# A minibinder against a bacterial cupin domain, step by step

The target is a bacterial cupin domain-containing protein, and the binder is a helical design of 82 residues. All structures and binding changes here are computed, and none has been confirmed by measurement.

Target sequence: MQDSFIKLTDFDKSAIYLTDYSGFSEWERHPAGDELVHVIEGETTLVLLNDGIESKNKLLSGEFLVVPQGVWHRFESPKGLKVLTITPPPTEHSIIKPG

Starting design: NGKPLTPEVAERWARILNAKAAEAREAGDEEKTDALLILLGAVRYKARYGSLPPRLARHVDEAVRFLKENGIDMDEPHEYLQ

Modelled complex:
Amino acid sequence: MQDSFIKLTDFDKSAIYLTDYSGFSEWERHPAGDELVHVIEGETTLVLLNDGIESKNKLLSGEFLVVPQGVWHRFESPKGLKVLTITPPPTEHSIIKPG
Amino acid sequence: NGKPLTPEVAERWARILNAKAAEAREAGDEEKTDALLILLGAVRYKARYGSLPPRLARHVDEAVRFLKENGIDMDEPHEYLQ
């Protein structure tokens, strides 16, 4: 749907992914556990949604943030992003802002 | 009834809308950015589900009107979102 995600390996109850992405993503959440988001190249604003309140978190190359279990989030990456994630399946999606 | 939104047309409009939203964000124009992101979401939604929920369709109509008043003509993609 977006640029391709490449599963690098299983990691405990999660998997490690690498992908290139640009643009403004859909909303996602991972009800089974926390997600690590680690920017390898480029930048993103990672927007987390807690009780209807947006938290905008700018991440530059080399930085990371943990998305807590069940928290809706989206990537705003118009300038481009190469990102590594450790993500527990399944992923829930919403095109429309949740809540 | 609007024009059929094929996967190829949807990808084309999504790319254009992403680029325009990036330009608006770079210019600091959050109202234009938000309107363009509504259209981007609507293109993605209709491409995936075949139609728009009524609330989203109303937001699309409002966004198209706002963008036109502000120099961005989105009448063409609007035809695919009817």
């Amino acid at each position: 749907m977006q640029d391709s995600f490449i599963k690098l390996t299983d990691f405990d109850k999660s998997a490690i992914y690498l992908t290139d992405y640009s643009g403004f993503s859909e909303w996602e959440r991972h009800p089974a556990g926390d997600e690590l988001v680690h920017v390898i190249e480029g930048e993103t604003t990672l927007v987390l949604l807690n009780d209807g309140i947006e938290s905008k978190n700018k991440l530059l190359s080399g930085e990371f943030l943990v998305v807590p279990q069940g928290v809706w989030h989206r990537f705003e990456s118009p300038k481009g992003l190469k990102v590594l994630t450790i993500t527990p399946p399944p992923t829930e999606h919403s095109i429309i802002k949740p809540g | 009834n609007g024009k059929p939104l094929t996967p190829e047309v949807a990808e084309r409009w999504a790319r254009i809308l992403n680029a325009k939203a990036a330009e608006a964000r770079e210019a600091g124009d959050e109202e234009k950015t938000d309107a363009l992101l509504i259209l981007l979401g609507a293109v993605r939604y209709k491409a995936r589900y075949g139609s728009l929920p009524p609330r989203l369709a109303r937001h699309v109509d409002e966004a198209v009107r706002f963008l036109k008043e502000n120099g961005i003509d989105m009448d063409e993609p609007h035809e695919y979102l009817q």

On the binder's first helix, Asn18 hydrogen-bonds to the backbone of target Phe24, while Ala21 and Ala22 rest against target Phe24 and Pro78, respectively. Binder Arg25 forms a salt bridge with target Glu76 but also lies near the like-charged Lys56.

From the second helix, Leu37 touches target Phe24, Arg44 hydrogen-bonds to its backbone, and Arg48 pairs with target Glu26. Binder Arg44, Tyr45, Arg48 and Leu56 cover the target's Ile95–Ile96 loop. This design is the first incumbent, the best so far, on which each step builds.

## 1. N18R

Arginine replaces binder Asn18, which bonds to the target's Phe24 backbone. The predicted direction of binding is sharply downward. No reliable pose emerges, perhaps because the long, charged side chain cannot reproduce asparagine's short-range bond.

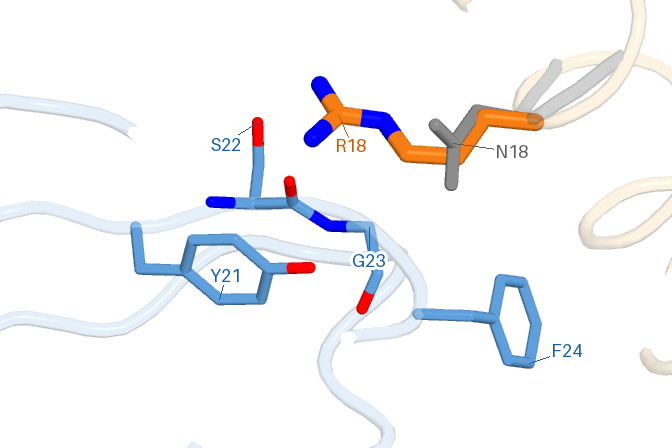
N18R overlaid on the earlier pose near target Gly23 and Phe24, with the old side chain gray, the new one orange and target residues blue. Each close-up shows one of several predicted models, with close polar atoms joined by dashes; the text counts only contacts that most of the models share.

## 2. N18W

The same backbone-bonding asparagine becomes tryptophan. This greatly weakens predicted affinity. The binder has no dependable placement, and the indole may be too bulky beside the target loop.

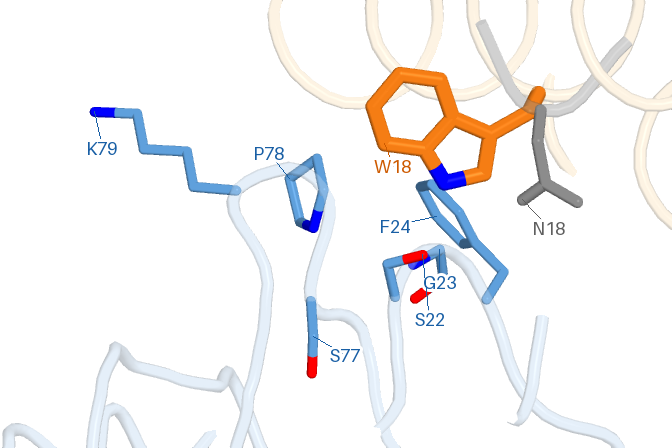
N18W with target Gly23, Phe24 and Pro78.

## 3. A22N/Y45I

Binder Ala22 touches target Pro78, and Tyr45 lies against target Ile95 and Ile96. With both mutated, the modelled interaction is severely undermined and its geometry uncertain. A polar amide in a nonpolar contact could be responsible, as could the lost aromatic surface.

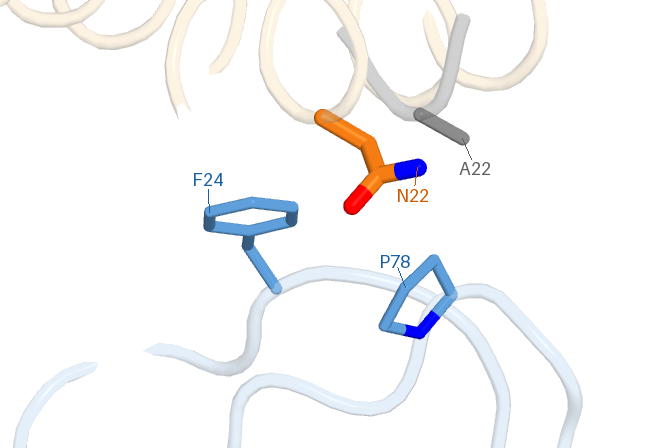
A22N beside target Phe24 and Pro78.

## 4. N18H

Histidine takes over from Asn18 at the target's Phe24 backbone. The binder is expected to attach less firmly. Its pose is unresolved, though the penalty is milder than with arginine or tryptophan, consistent with a preference for compact side chains here.

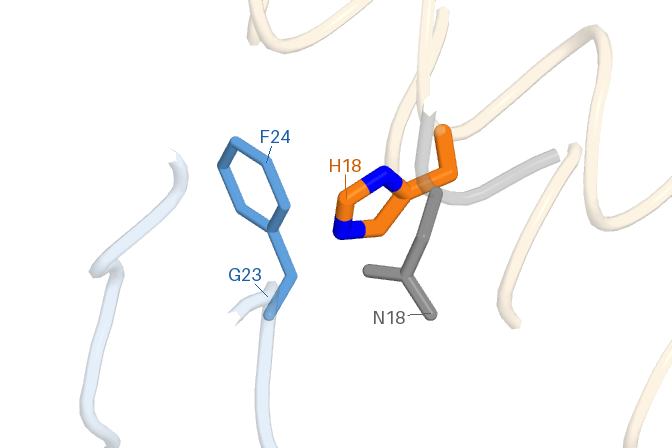
N18H near target Gly23 and Phe24.

## 5. P77L

Binder Pro77, in the fourth helix, has no lasting target contact. Leucine there is predicted to make the binder neither tighter nor looser. It also stays clear of the target, which probably explains the indifference. The incumbent stands.

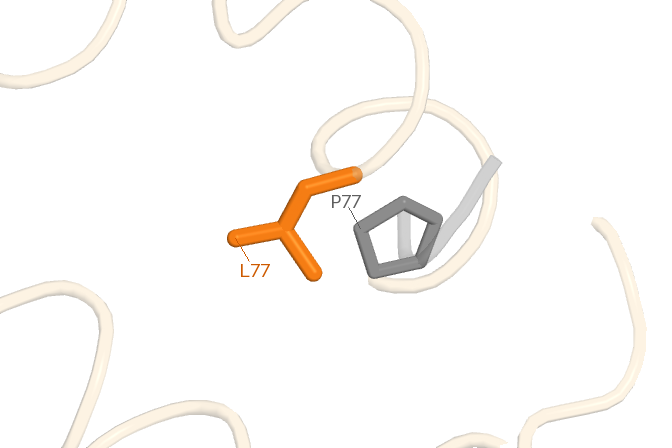
P77L, with no target residue close enough to draw.

## 6. E26S

Serine replaces binder Glu26, which only grazes target Lys79. The result is computed to bind about as tightly as the incumbent. Serine makes no persistent contact, suggesting that the glutamate contributes little. The mutation is not kept.

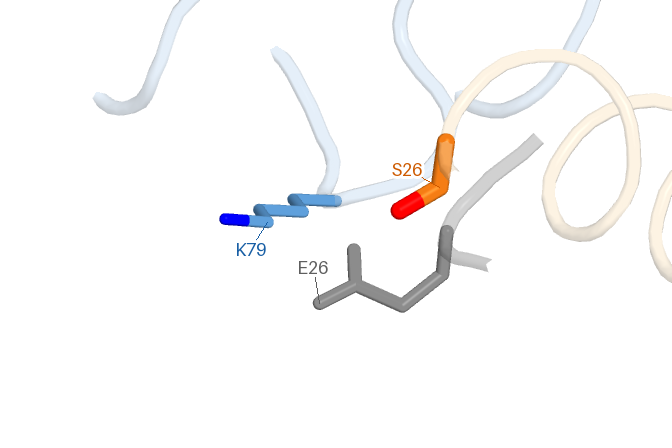
E26S near target Lys79.

## 7. L37Y

Binder Leu37, which leans on target Phe24, becomes tyrosine. Predicted binding moves downward. The complex cannot be placed with confidence; a rigid ring may not fit where an aliphatic side chain does.

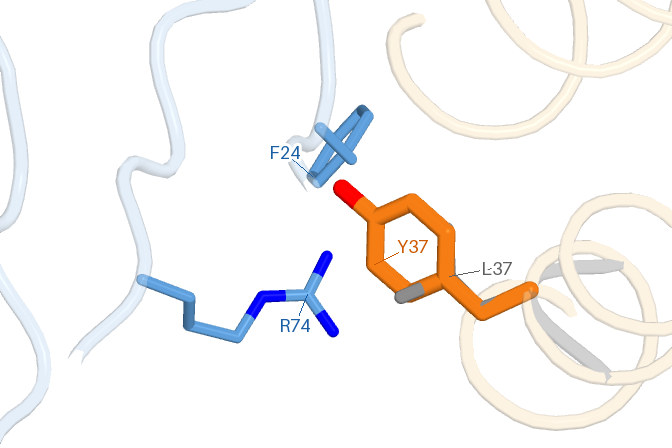
L37Y superimposed on the earlier pose, with target Phe24 and Arg74.

## 8. N18S/R44Y

Binder Asn18 and Arg44 both bond to the target's Phe24 backbone, and Arg44 also touches Ile95. The pair of mutations weakens predicted affinity, with no clear binding arrangement. Disturbing both backbone bonds is a plausible cause, but the two effects cannot be separated.

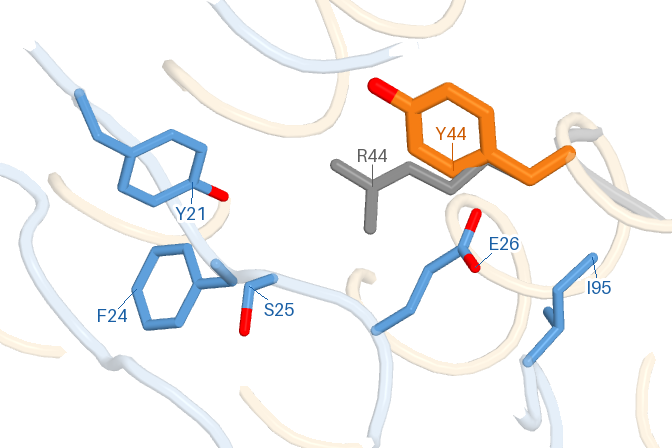
R44Y laid onto the earlier pose, near target Phe24, Glu26 and Ile95.

## 9. A22T

Threonine replaces binder Ala22, the contact with target Pro78. The computed interaction is undermined, and the pose is unreliable. A branched, partly polar side chain may crowd this spot, and it also favors a helix less than alanine does.

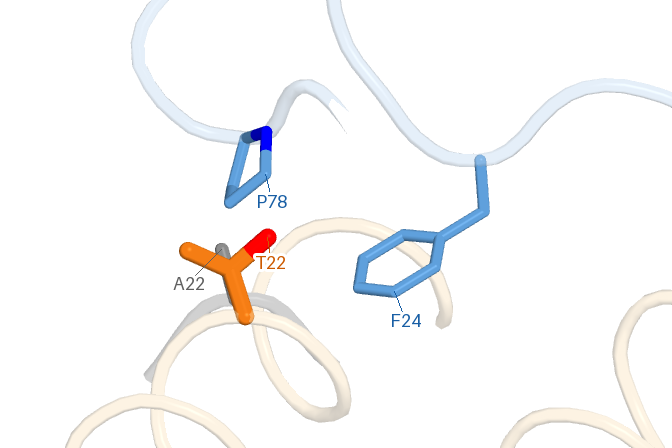
A22T beside target Phe24 and Pro78.

## 10. N18D/R44E

Binder Asn18 and Arg44, the partners of the target's Phe24 backbone, both become acidic. The binder is predicted to attach far less firmly. No convincing pose remains. Carboxylates cannot donate hydrogen bonds as the original side chains can, and Glu44 might also repel target Glu26.

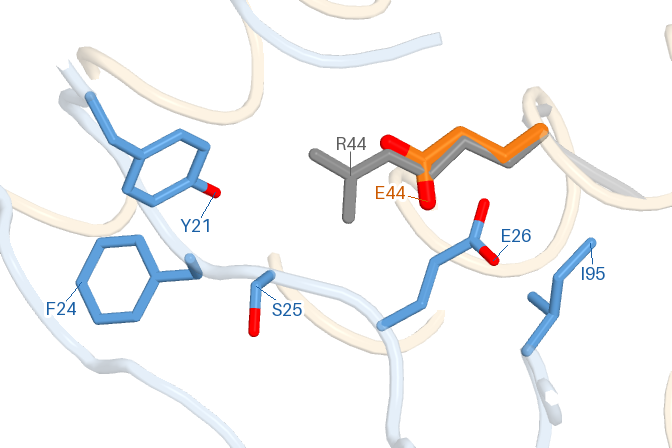
R44E overlaid on the earlier pose, with target Phe24, Glu26 and Ile95.

## 11. E26D/L37I

Binder Glu26 brushes target Lys79, and Leu37 sits against target Phe24. Together the mutations likely make a much tighter binder, and this becomes the incumbent.

Asp26 has no stable contact, while Ile37 keeps the one with Phe24. Elsewhere, binder Asn18 reaches target Gly23, Asp34 forms a salt bridge with target Arg74, and Ile38 meets target Ile96. Isoleucine's shape may seat the second helix better, although neither mutation is tested alone.

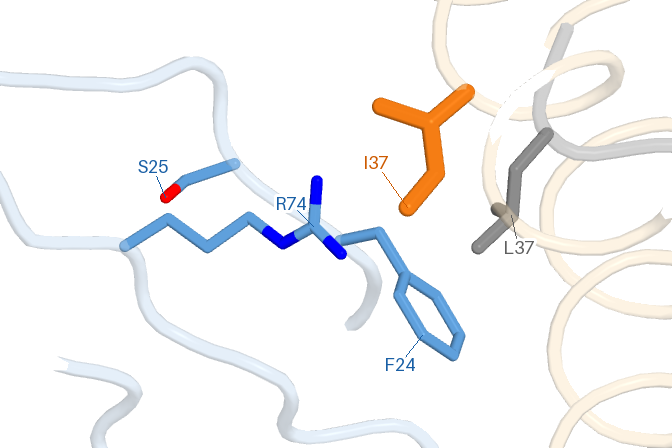
L37I with target Phe24, Ser25 and Arg74.

## 12. R44P

Proline replaces binder Arg44, which hydrogen-bonds to the target's Phe24 backbone. The result is modelled as a far looser binder than the incumbent.

Pro44 makes no sustained contact. Binder Arg55 reaches target Ile96, but Ala22 loses target Phe24 and the salt bridge from Asp34 to target Arg74 disappears. Proline removes the hydrogen-bond donor and probably distorts the helix too.

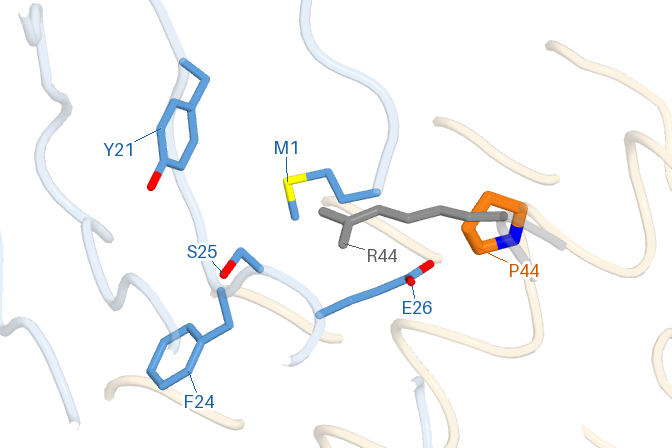
R44P near target Met1, Phe24 and Glu26.

## 13. A22G

Binder Ala22, now touching target Phe24 and Pro78, becomes glycine. The predicted trend in binding is steeply downward. Gly22 only skims Phe24, so losing the methyl group likely costs both packing and helix stability.

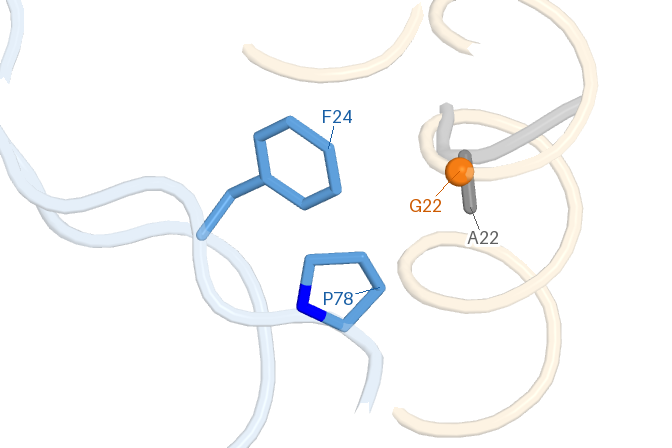
A22G beside target Phe24 and Pro78.

## 14. Y45F/H59W

In the incumbent, binder Tyr45 contacts target Ile95, and His59, on the third helix, contacts target Ile96. Mutating both greatly weakens computed affinity and leaves the pose in doubt. Tryptophan's bulk or the missing tyrosine hydroxyl may be the cause, but no contacts are available to decide.

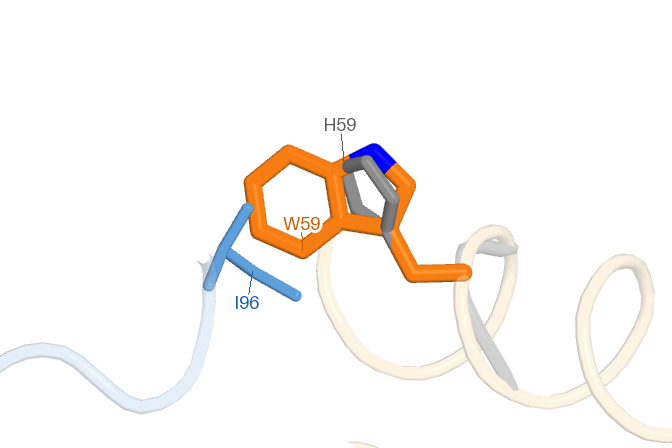
H59W superimposed on the earlier pose beside target Ile96.

## 15. R25W

Binder Arg25 pairs with target Glu76 and lies against Lys56, close to the positive charges of both Lys56 and Arg74. With tryptophan there, the predicted interaction is reinforced, and this design becomes the incumbent.

Trp25 packs against target Phe24, Glu76 and Pro78 and hydrogen-bonds to Glu76. It plausibly relieves repulsion and buries more surface while still giving the glutamate a partner. The gain comes even though binder Asn18 loses its contacts with target Gly23 and Phe24, and Ala22 leaves target Pro78.

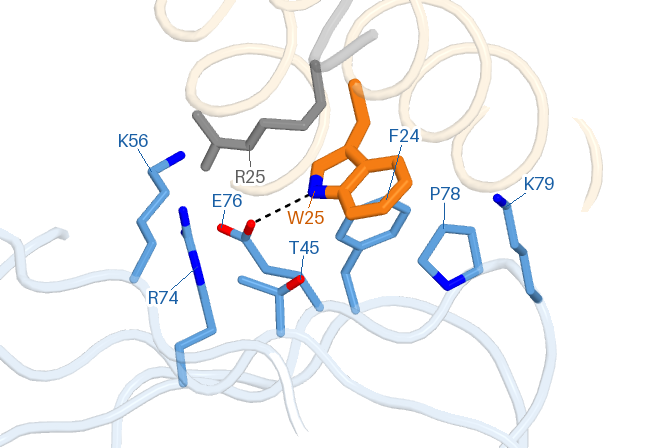
R25W among target Phe24, Lys56, Arg74, Glu76 and Pro78.

## 16. A21L/A22V

Binder Ala21 and Ala22 both rest on target Phe24. Carrying the two larger residues, the binder is expected to hold less firmly.

Leu21 keeps Phe24, while Val22 contacts Pro78 instead. At target Ile96, binder Ile38 drops away and Arg55 arrives. The added bulk may shift the binder, though neither mutation can be singled out.

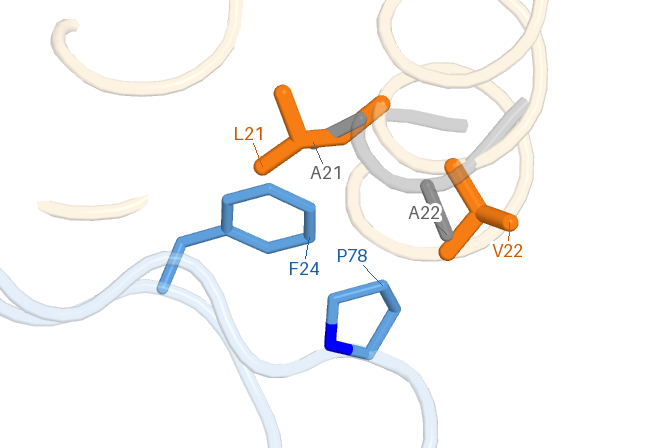
A21L/A22V with target Phe24 and Pro78.

## 17. A22M

Methionine replaces binder Ala22 against target Phe24. This likely makes a much looser binder than the incumbent. Met22 touches Pro78 in place of Phe24. Since glycine and threonine also fare poorly, the site appears to suit a single methyl group.

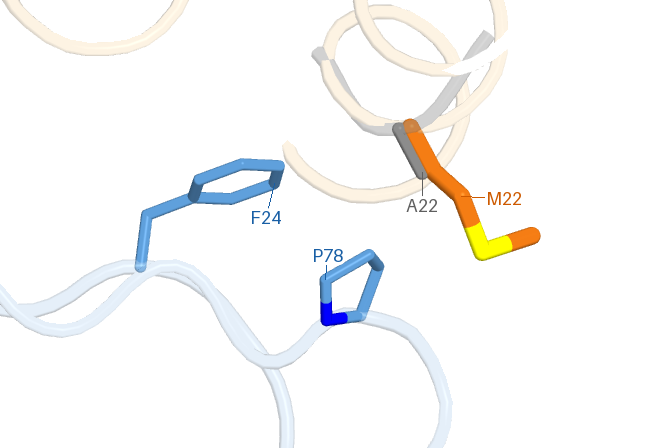
A22M beside target Phe24 and Pro78.

## 18. I38M

Binder Ile38, in contact with target Ile96, becomes methionine. The resulting binder is predicted to be about as tight as the incumbent. Met38 keeps the contact, and binder Arg55 joins it at Ile96. Either nonpolar side chain seems adequate, and the incumbent stays.

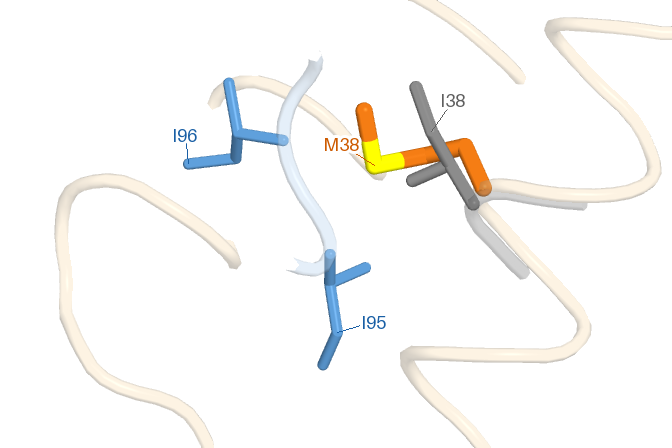
I38M near target Ile95 and Ile96.

## What this target wants

The best design comes from step 15 and carries R25W/E26D/L37I. It is predicted to bind far better than the start, with a confidently modelled interface.

Final design: NGKPLTPEVAERWARILNAKAAEAWDAGDEEKTDALIILLGAVRYKARYGSLPPRLARHVDEAVRFLKENGIDMDEPHEYLQ

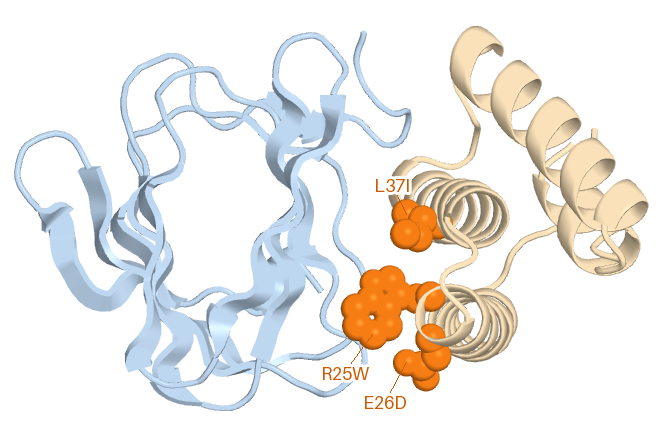
The final complex, with the target pale blue, the binder pale orange and side chains that differ from the start as orange spheres.

The predictions favor close nonpolar packing around target Phe24, supplied by binder Ala21, Ala22, Trp25 and Ile37. Position 22 does best as alanine. At position 25, a neutral aromatic that can hydrogen-bond to target Glu76 is favored over arginine. Position 37 appears to suit an aliphatic residue, with isoleucine succeeding alongside Asp26.

Binder Arg44 bonds to the target's Phe24 backbone and touches Met1, and every variant replacing it fares worse. Asn18 is preferred to the alternatives tried in the starting design, although its contacts are gone from the final model.

Target Ile95 and Ile96 form a second nonpolar patch, covered by binder Ile38, Tyr45, Leu56 and His59. Methionine also serves at 38, whereas both paired changes involving Tyr45 are unfavorable. Around these patches, binder Glu30, Asp34 and Arg48 form salt bridges with target Lys56, Arg74 and Asp3, respectively, though both binder acids also lie near target Glu54.

The predictions argue against bulk at binder position 18, either shrinking or enlarging Ala22, tyrosine at 37, proline at 44, and acids at 18 and 44 together. The single changes at positions 26 and 77, which have little or no target contact, make no appreciable predicted difference.